Designing a minibinder against a DUF4142 protein

The target is a DUF4142 domain-containing protein from Cytophagales.

Target sequence: MKYIIVICILIGMVSCNQSKESKEIAEEKNRAKFENKPDEKDAQFVVETTSSLHTLIALTDVALEKNSAHAVATANKVKPELQNLLDEVEAYASAHVISIPTEATENSTREARRLLDEKPSEFDEKWCRKLRNTNKDFIGELESYGAKTSDLNIKTWLNSALPHARTIQDNLVDFENQLSQN

Starting binder: SDAILIAIFAIIAILLILKMIYHRRQIAAIRQANDEDDEWYRETGNDDYAEERREMRRRNDRRMTRNRQAYQQAARQLIAALLSIAVLASP

Backbone model:
């Protein structure tokens, strides 16, 4: 009896798979769909873009949860623009049967939520800096891939999306400047 | 005998704890490297390496994910080893 129970425990351990993040699942599905095809790089760009937008939206949600008056105002201004960009990428992914992440990665979520532990007097500056730097990296990813891709639909979307992302950046720089003046 | 099997699982449990400590320390080290790079950028404002920095962050995110997954797997294996010891030690 004892040895049968131990064997069942070991079998259960082999059967237990770790849970995968939605980004990993999307990448695996796309690899199966697009392996050895030119579209694989475009699909990966869509996954990375979607993941970055989830991270940016998670950062805006952190400000809303913290309920800092100035950060909430900025978050309410930029979140709709980020959501519109996400909706556009999701529509593109759906039209091309590209699997995409449904949420930010665990690492991104943990990093964003760490800001909730900041003192109220330090939150606005640290939040703004994190969001501004993350959005700047997002812009850089869009610009870099726009130079590499030959897909006209992606180039057309990038031409539309980059001005919106840059407007978001300007709003964040303006907020950061207001903090340093006070 | 049961005593020998218990000793084997106890050794396995110790090795799994050491493996968990290793992966936790790796995650902390990668996070510290990211924080030091953020501080460097904050102090210098230097954008000359922006693409290299983005690639480093993607690589470090994958490394942290792999280490976290290895930690969680080791934790599940540790639970299995401890349950096996408890069953073998029972009458």
């Amino acid at each position: 009896m004892k040895y049968i129970i131990v064997i069942c425990i070991l079998i259960g351990m082999v059967s237990c798979n770790q849970s995968k993040e939605s980004k990993e699942i999307a990448e695996e599905k796309n690899r199966a769909k697009f392996e050895n095809k030119p579209d694989e790089k475009d699909a990966q760009f869509v996954v990375e873009t979607t993941s970055s937008l989830h991270t940016l939206i998670a950062l805006t949600d952190v400000a809303l949860e913290k309920n800092s008056a100035h950060a909430v105002a900025t978050a309410n201004k930029v979140k709709p623009e980020l959501q519109n960009l996400l909706d556009e990428v999701e529509a593109y992914a759906s039209a091309h049967v590209i699997s995409i992440p449904t949420e930010a990665t665990e690492n991104s979520t943990r990093e964003a939520r760490r800001l909730l532990d900041e003192k109220p007097s330090e939150f606005d500056e640290k939040w703004c800096r994190k969001l501004r730097n993350t959005n700047k990296d997002f812009i850089g990813e869009l610009e870099s891939y726009g130079a590499k891709t030959s897909d006209l639909n992606i180039k057309t979307w990038l031409n539309s999306a980059l001005p919106h992302a840059r407007t978001i950046q300007d709003n964040l720089v303006d907020f950061e400047n207001q903090l340093s003046q006070n | 005998s049961d005593a020998i099997l218990i000793a084997i699982f106890a050794i396995i449990a110790i090795l799994l704890i050491l493996k968990m400590i290793y992966h936790r320390r790796q995650i902390a080290a990668i996070r510290q490297a990211n924080d030091e790079d953020d501080e460097w950028y904050r102090e210098t404002g230097n954008d000359d390496y922006a693409e290299e920095r983005r690639e480093m962050r993607r690589r470090n995110d994958r490394r942290m994910t792999r280490n976290r997954q290895a930690y969680q797997q080791a934790a599940r294996q540790l639970i299995a080893a401890l349950l096996s010891i408890a069953v073998l030690a029972s009458p």

All structures and binding outcomes here are computed predictions, not measurements.

Problem: Binder Q69 touches target Q18 and hydrogen-bonds to E24, while binder Q72 has no steady partner. What would you expect from Q69R and Q72R?

Solution: Expect stronger binding, probably. R69 forms salt bridges with target E21 and E24, and R72 with target E106. Matching these acids likely outweighs R72's proximity to the target's positive R110. This becomes the running best, which each step builds on until a variant beats it.

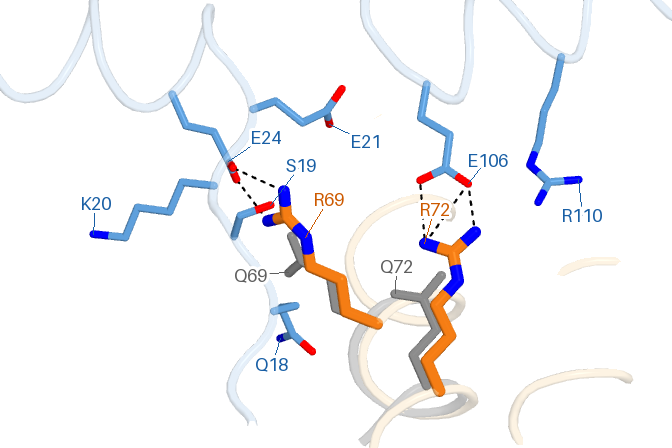
Q69R and Q72R near target E21, E24 and E106, with old side chains gray, new ones orange and target residues blue. These views use one predicted model apiece and draw its polar contacts as dashes; a bond that most other predictions lack is treated as absent in the text.

Problem: Binder R31 lies against target R114, and M64 grazes target N107 and E111. With R31E and M64L, would the complex be more or less stable?

Solution: More stable, by prediction, and both mutations stay. L64 settles against target N107, while E31 only brushes target R114. Relief of charge repulsion and a snugger fit may both contribute.

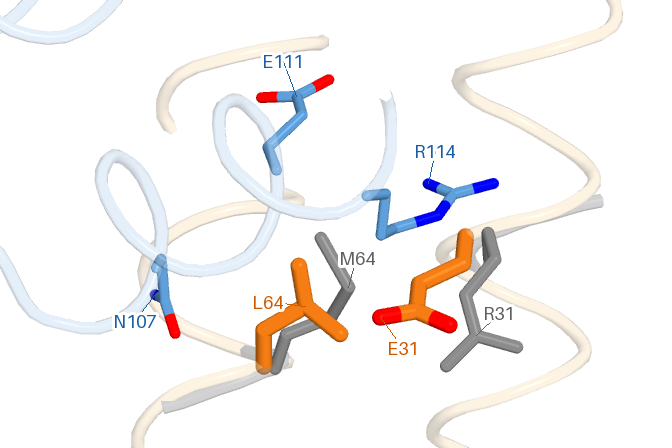
R31E and M64L near target N107, E111 and R114.

Problem: Binder T65 hydrogen-bonds to target N107, and L88 rests on target Y3 and V6. Do T65S and L88E weaken the interaction?

Solution: Yes, predicted binding falls sharply, and the binder cannot be placed reliably. A charge on a greasy patch is a plausible cause, though losing threonine's methyl group may also matter.

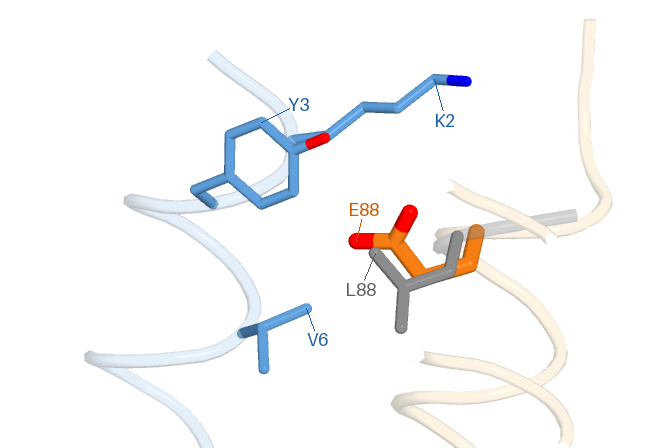
L88E overlaid on the earlier pose, near target K2, Y3 and V6.

Problem: Binder L64 touches target N107, and S84 touches target V6. What would you expect from L64H and S84A?

Solution: Expect roughly unchanged binding, so neither is kept. H64 still meets target N107, and A84 shifts to target I9. Neighboring hydrogen bonds to N107 disappear, perhaps offset by a new salt bridge from binder E31 to target R110.

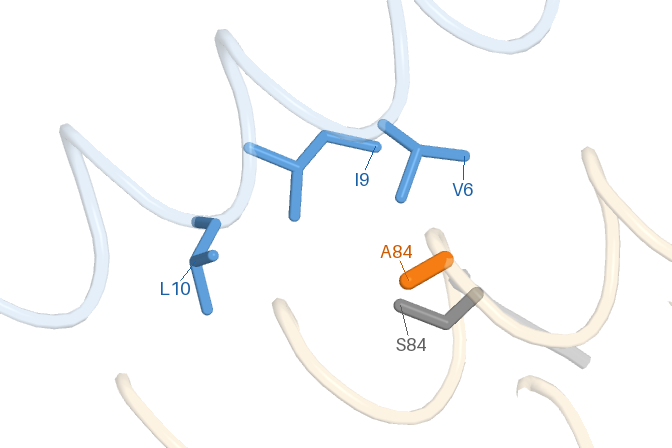
S84A near target V6, I9 and L10.

Problem: Binder E31 brushes target R114, while R69 engages target Q18 and E24. Would E31R and R69P make the complex more or less stable?

Solution: Far less stable in the prediction, with no trustworthy bound arrangement. Proline cannot form a salt bridge and probably distorts the binder's second helix, while R31 may bring back repulsion.

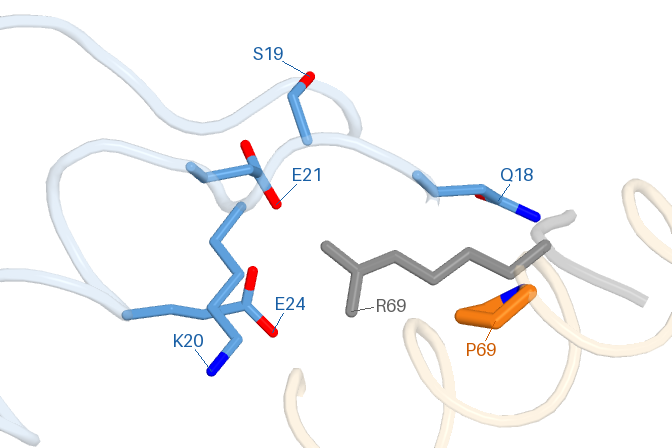
R69P overlaid on the earlier pose, near target Q18, E21 and E24.

Problem: Binder D35 pairs with target R114 near E111, and R69 pairs with target E24. Do D35V and R69Q weaken the interaction?

Solution: Yes, the modelled interaction weakens. V35 has no lasting contact, and Q69 makes only a hydrogen bond to target E24. Giving up charge pairing is the likely cost.

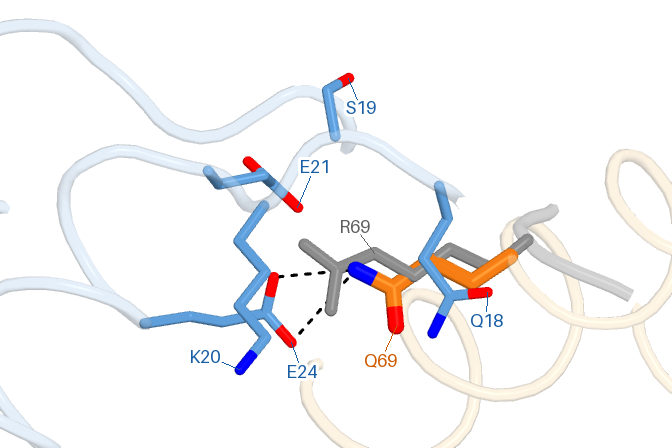
R69Q near target Q18, E21 and E24.

Problem: Binder D61 hydrogen-bonds to target N107, and R76 lies along target M13 and C16. What would you expect from D61G and R76G?

Solution: Expect weaker binding, likely. G61 keeps only the backbone bond, and G76 hardly reaches target M13. Glycine removes side-chain contacts and may also loosen the helix.

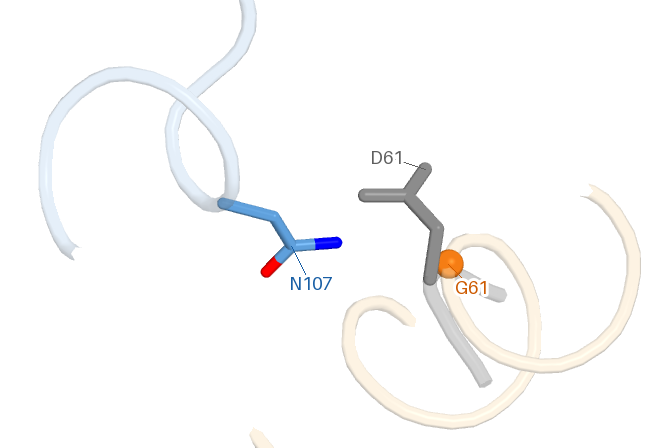
D61G beside target N107.

Problem: Binder F9 sits on target V6 and L10, while R57 pairs with target E111 close to K130. With F9L and R57M, is the complex more or less stable?

Solution: More stable, as computed, and this is the new running best. L9 loses steady contact and M57 merely skims target K130, so direct contacts explain little. Less repulsion from K130 may help, as may a new backbone hydrogen bond between binder D38 and target N133.

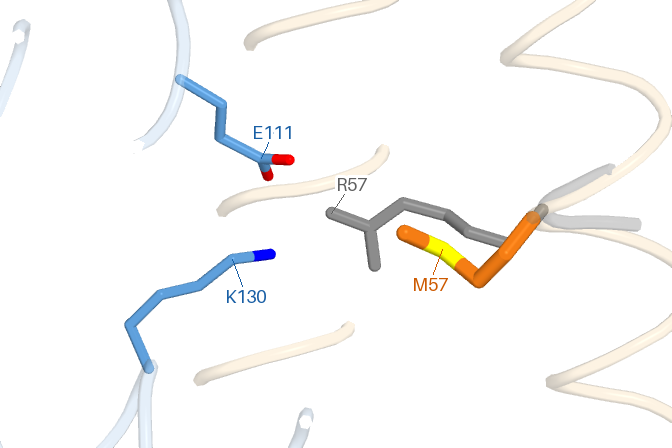
R57M near target E111 and K130.

Problem: Binder R53 and R54 form salt bridges with target D137 and E141, respectively. Do R53T and R54N weaken the interaction?

Solution: Yes, the predicted loss is large. T53 has no steady partner, and N54 scarcely reaches the target. This acidic patch seems to need long, positive side chains.

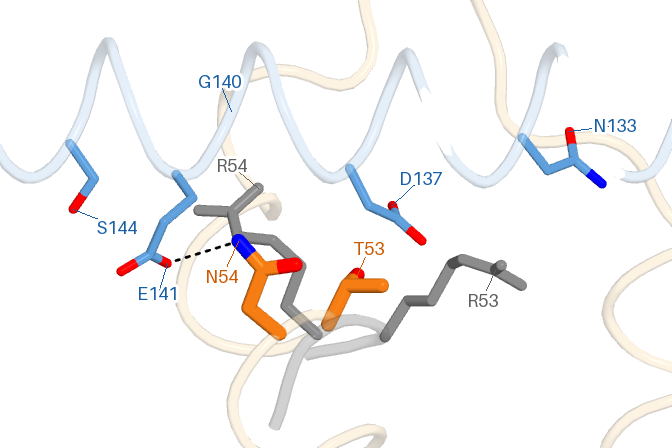
R53T and R54N near target D137, G140 and E141.

Problem: Binder D2 pairs with target K2 and hydrogen-bonds to Y3, while binder A80 touches target M13. What would you expect from D2W and A80M?

Solution: Expect about the same binding, and no new running best. W2 keeps only packing against target Y3, while M80 spreads over target I9, G12 and M13. That gain may be cancelled by the lost polar bonds and by binder L83 leaving I9.

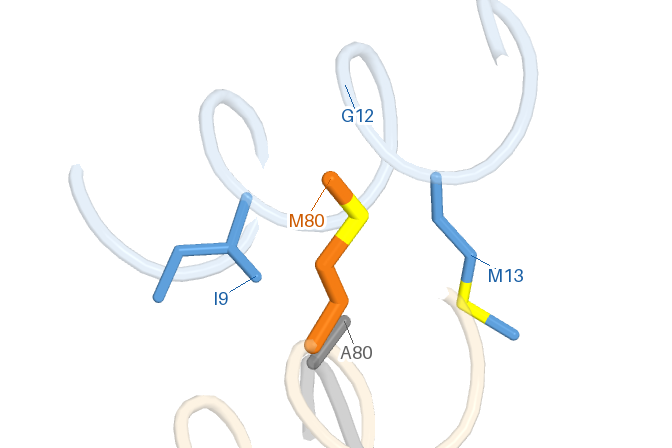
A80M near target I9, G12 and M13.

Problem: Binder A10 has no regular target contact, while loop residue E43 hydrogen-bonds to target Q169 and touches V173. Would A10I and E43R leave the complex more or less stable?

Solution: Less stable, by prediction. Neither new side chain holds onto the target. The lost loop contacts are a likely reason, though I10 could also disturb the binder itself.

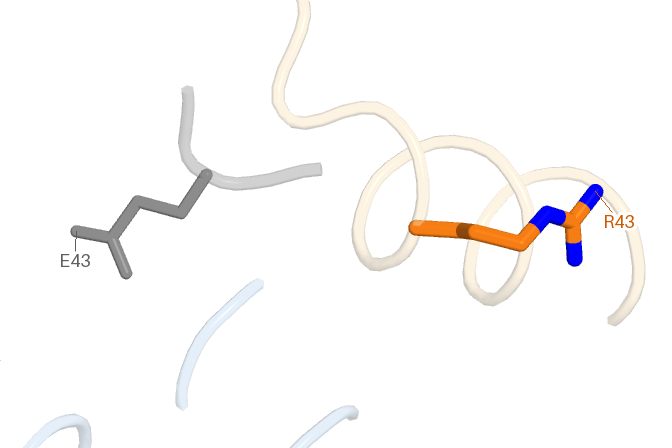
E43R, with the old binder overlaid on the new pose and no target residue close enough to draw.

Problem: Binder Y41 leans on target N133 and K136, and D61 hydrogen-bonds to target N107. Do Y41D and D61E weaken the interaction?

Solution: Yes, computed binding drops. E61 keeps target N107 and adds T105, but D41 only grazes target R132. Losing the aromatic ring's packing probably outweighs the gains.

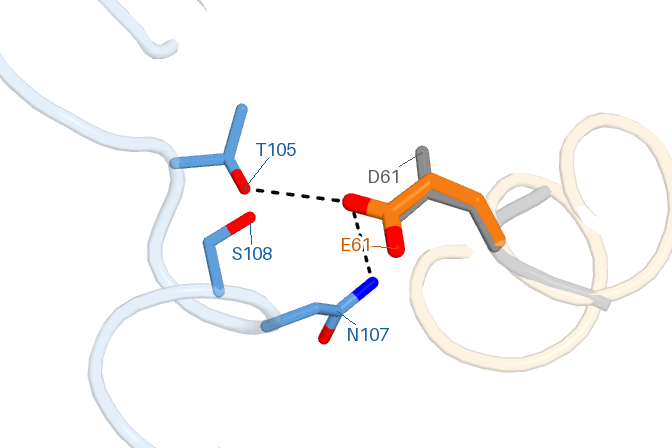
D61E near target T105, N107 and S108.

Problem: Binder L64 rests against target N107, and S90 has a backbone hydrogen bond to target K2. What would you expect from L64N and S90E?

Solution: Expect weaker binding, likely. Both contacts persist, but binder D61 and T65 lose hydrogen bonds to target N107, suggesting a poorer fit around that residue.

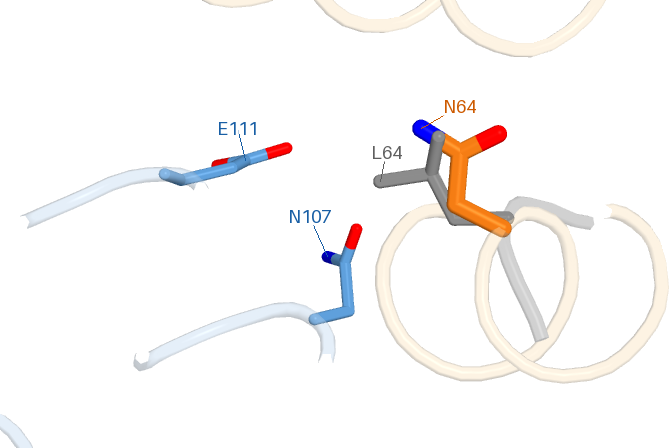
L64N near target N107 and E111.

Problem: Binder E39 skims target R129, and Y41 lies against target N133 and K136. With E39W and Y41K, would the complex be more or less stable?

Solution: Less stable, as modelled. W39 stays marginal, while K41 keeps tyrosine's partners and adds a salt bridge to target D137. The contacts do not explain the decline.

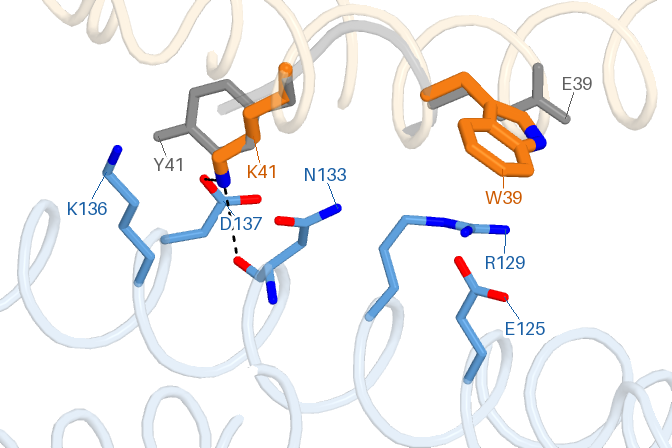
E39W and Y41K near target R129, N133, K136 and D137.

Problem: Binder T65 hydrogen-bonds to target N107, and A80 meets target M13. Do T65N and A80S weaken the interaction?

Solution: Yes, the predicted interaction weakens. N65 bonds to target E21 and the backbone of N107, and S80 still touches target M13. The altered bonding may fit less well, or serine's hydroxyl may suit the oily methionine poorly.

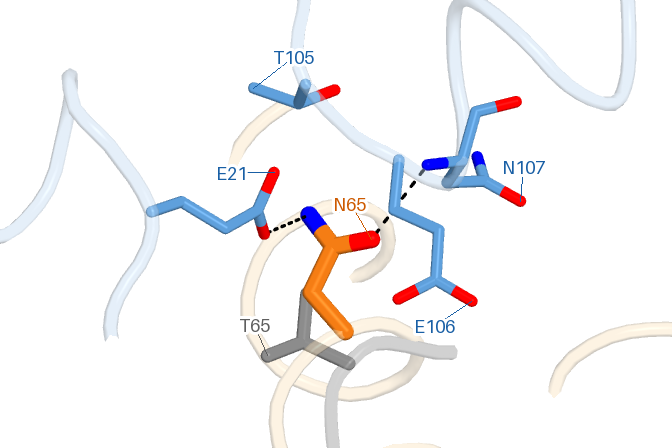
T65N near target E21 and N107.

Problem: Binder D38 pairs with target K130 and hydrogen-bonds to N133, while binder R69 pairs with target E24. What would you expect from D38S and R69N?

Solution: Expect much weaker binding. S38 just brushes target N133, and N69 just brushes target Q18. Both binder helices lose charge pairing at once, which may explain the size of the drop.

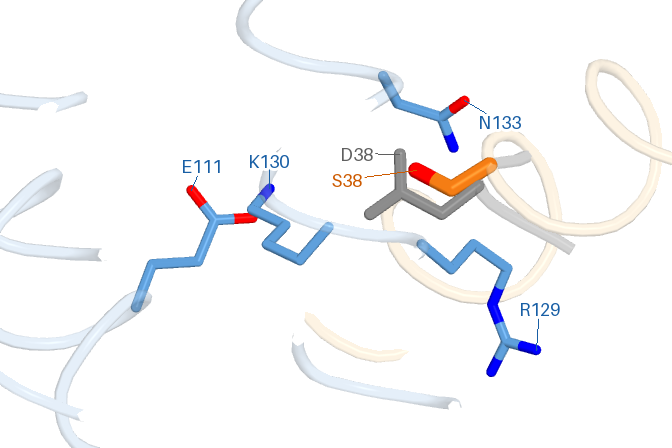
D38S near target K130 and N133.

Problem: Binder E31 now lies against target R114, and S90 has its backbone bond to target K2. Would E31Q and S90E make the complex more or less stable?

Solution: About equally stable, by prediction, so the running best stands. Both contacts survive, and Q31 adds a hydrogen bond to target E111. Position 31 apparently needs no negative charge. S90E looks tolerated here, pointing to L64N as the likelier liability in the earlier step.

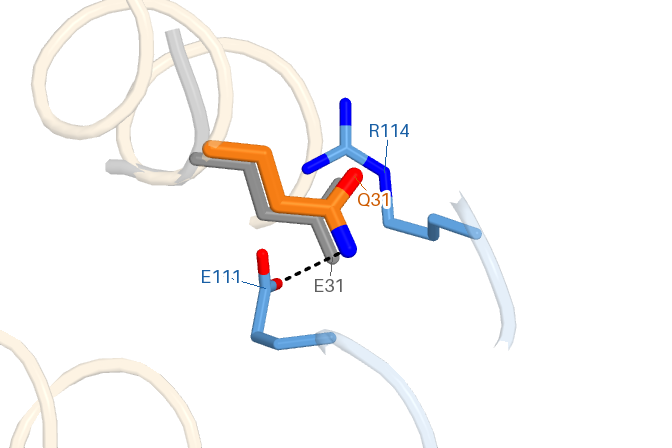
E31Q near target E111 and R114.

Problem: Binder E39 grazes target R129, while R54 stretches across target D137 and G140 to pair with E141. Do E39W and R54H weaken the interaction?

Solution: Yes, modelled binding weakens. W39 rests on target R129 and H54 hydrogen-bonds to target D137, but binder positions 54 and 58 both lose their salt bridges to target E141. Shorter, mostly neutral histidine probably replaces arginine poorly, though W39 may share the blame.

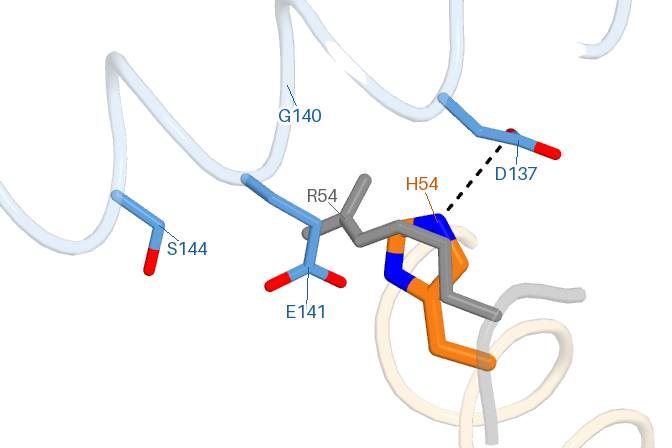
R54H near target D137, G140 and E141.

The best design overall carries F9L, R31E, R57M, M64L, Q69R and Q72R. It has a confidently modelled interface and is predicted to bind far better than the start.

Final binder: SDAILIAILAIIAILLILKMIYHRRQIAAIEQANDEDDEWYRETGNDDYAEERREMMRRNDRRLTRNRRAYRQAARQLIAALLSIAVLASP

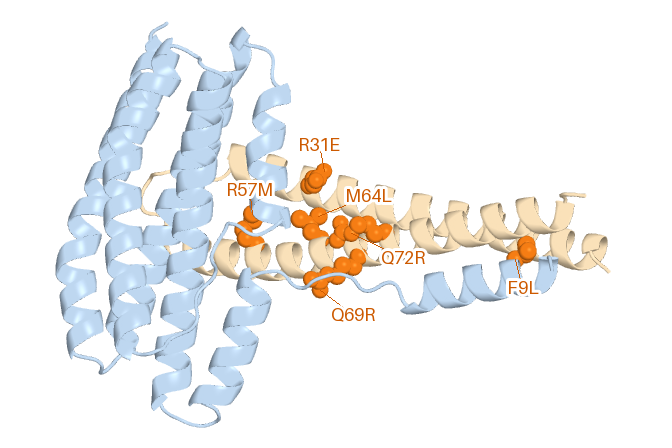
The final complex, with the target pale blue, the binder pale orange and side chains that differ from the start as orange spheres.

So what does this target want? Mutations came in pairs, so individual roles are inferences, but the predictions favor matching charge patch by patch. That means binder arginines at 53, 54 and 58 facing target D137 and E141, at 69 facing target E24, and at 72 facing target E106. Binder aspartates at 35 and 38 suit target R114 and K130.

The predictions also favor keeping binder Y41 and E43 in the loop, and surrounding target N107 with binder D61, L64 and T65. Nonpolar side chains at binder 80 and 88 suit the target's greasy stretch from Y3 to M13. They argue against arginine at binder 31 or 57, near positive target residues, against shortening the side chains that make the main salt bridges, and against proline or glycine in the second helix.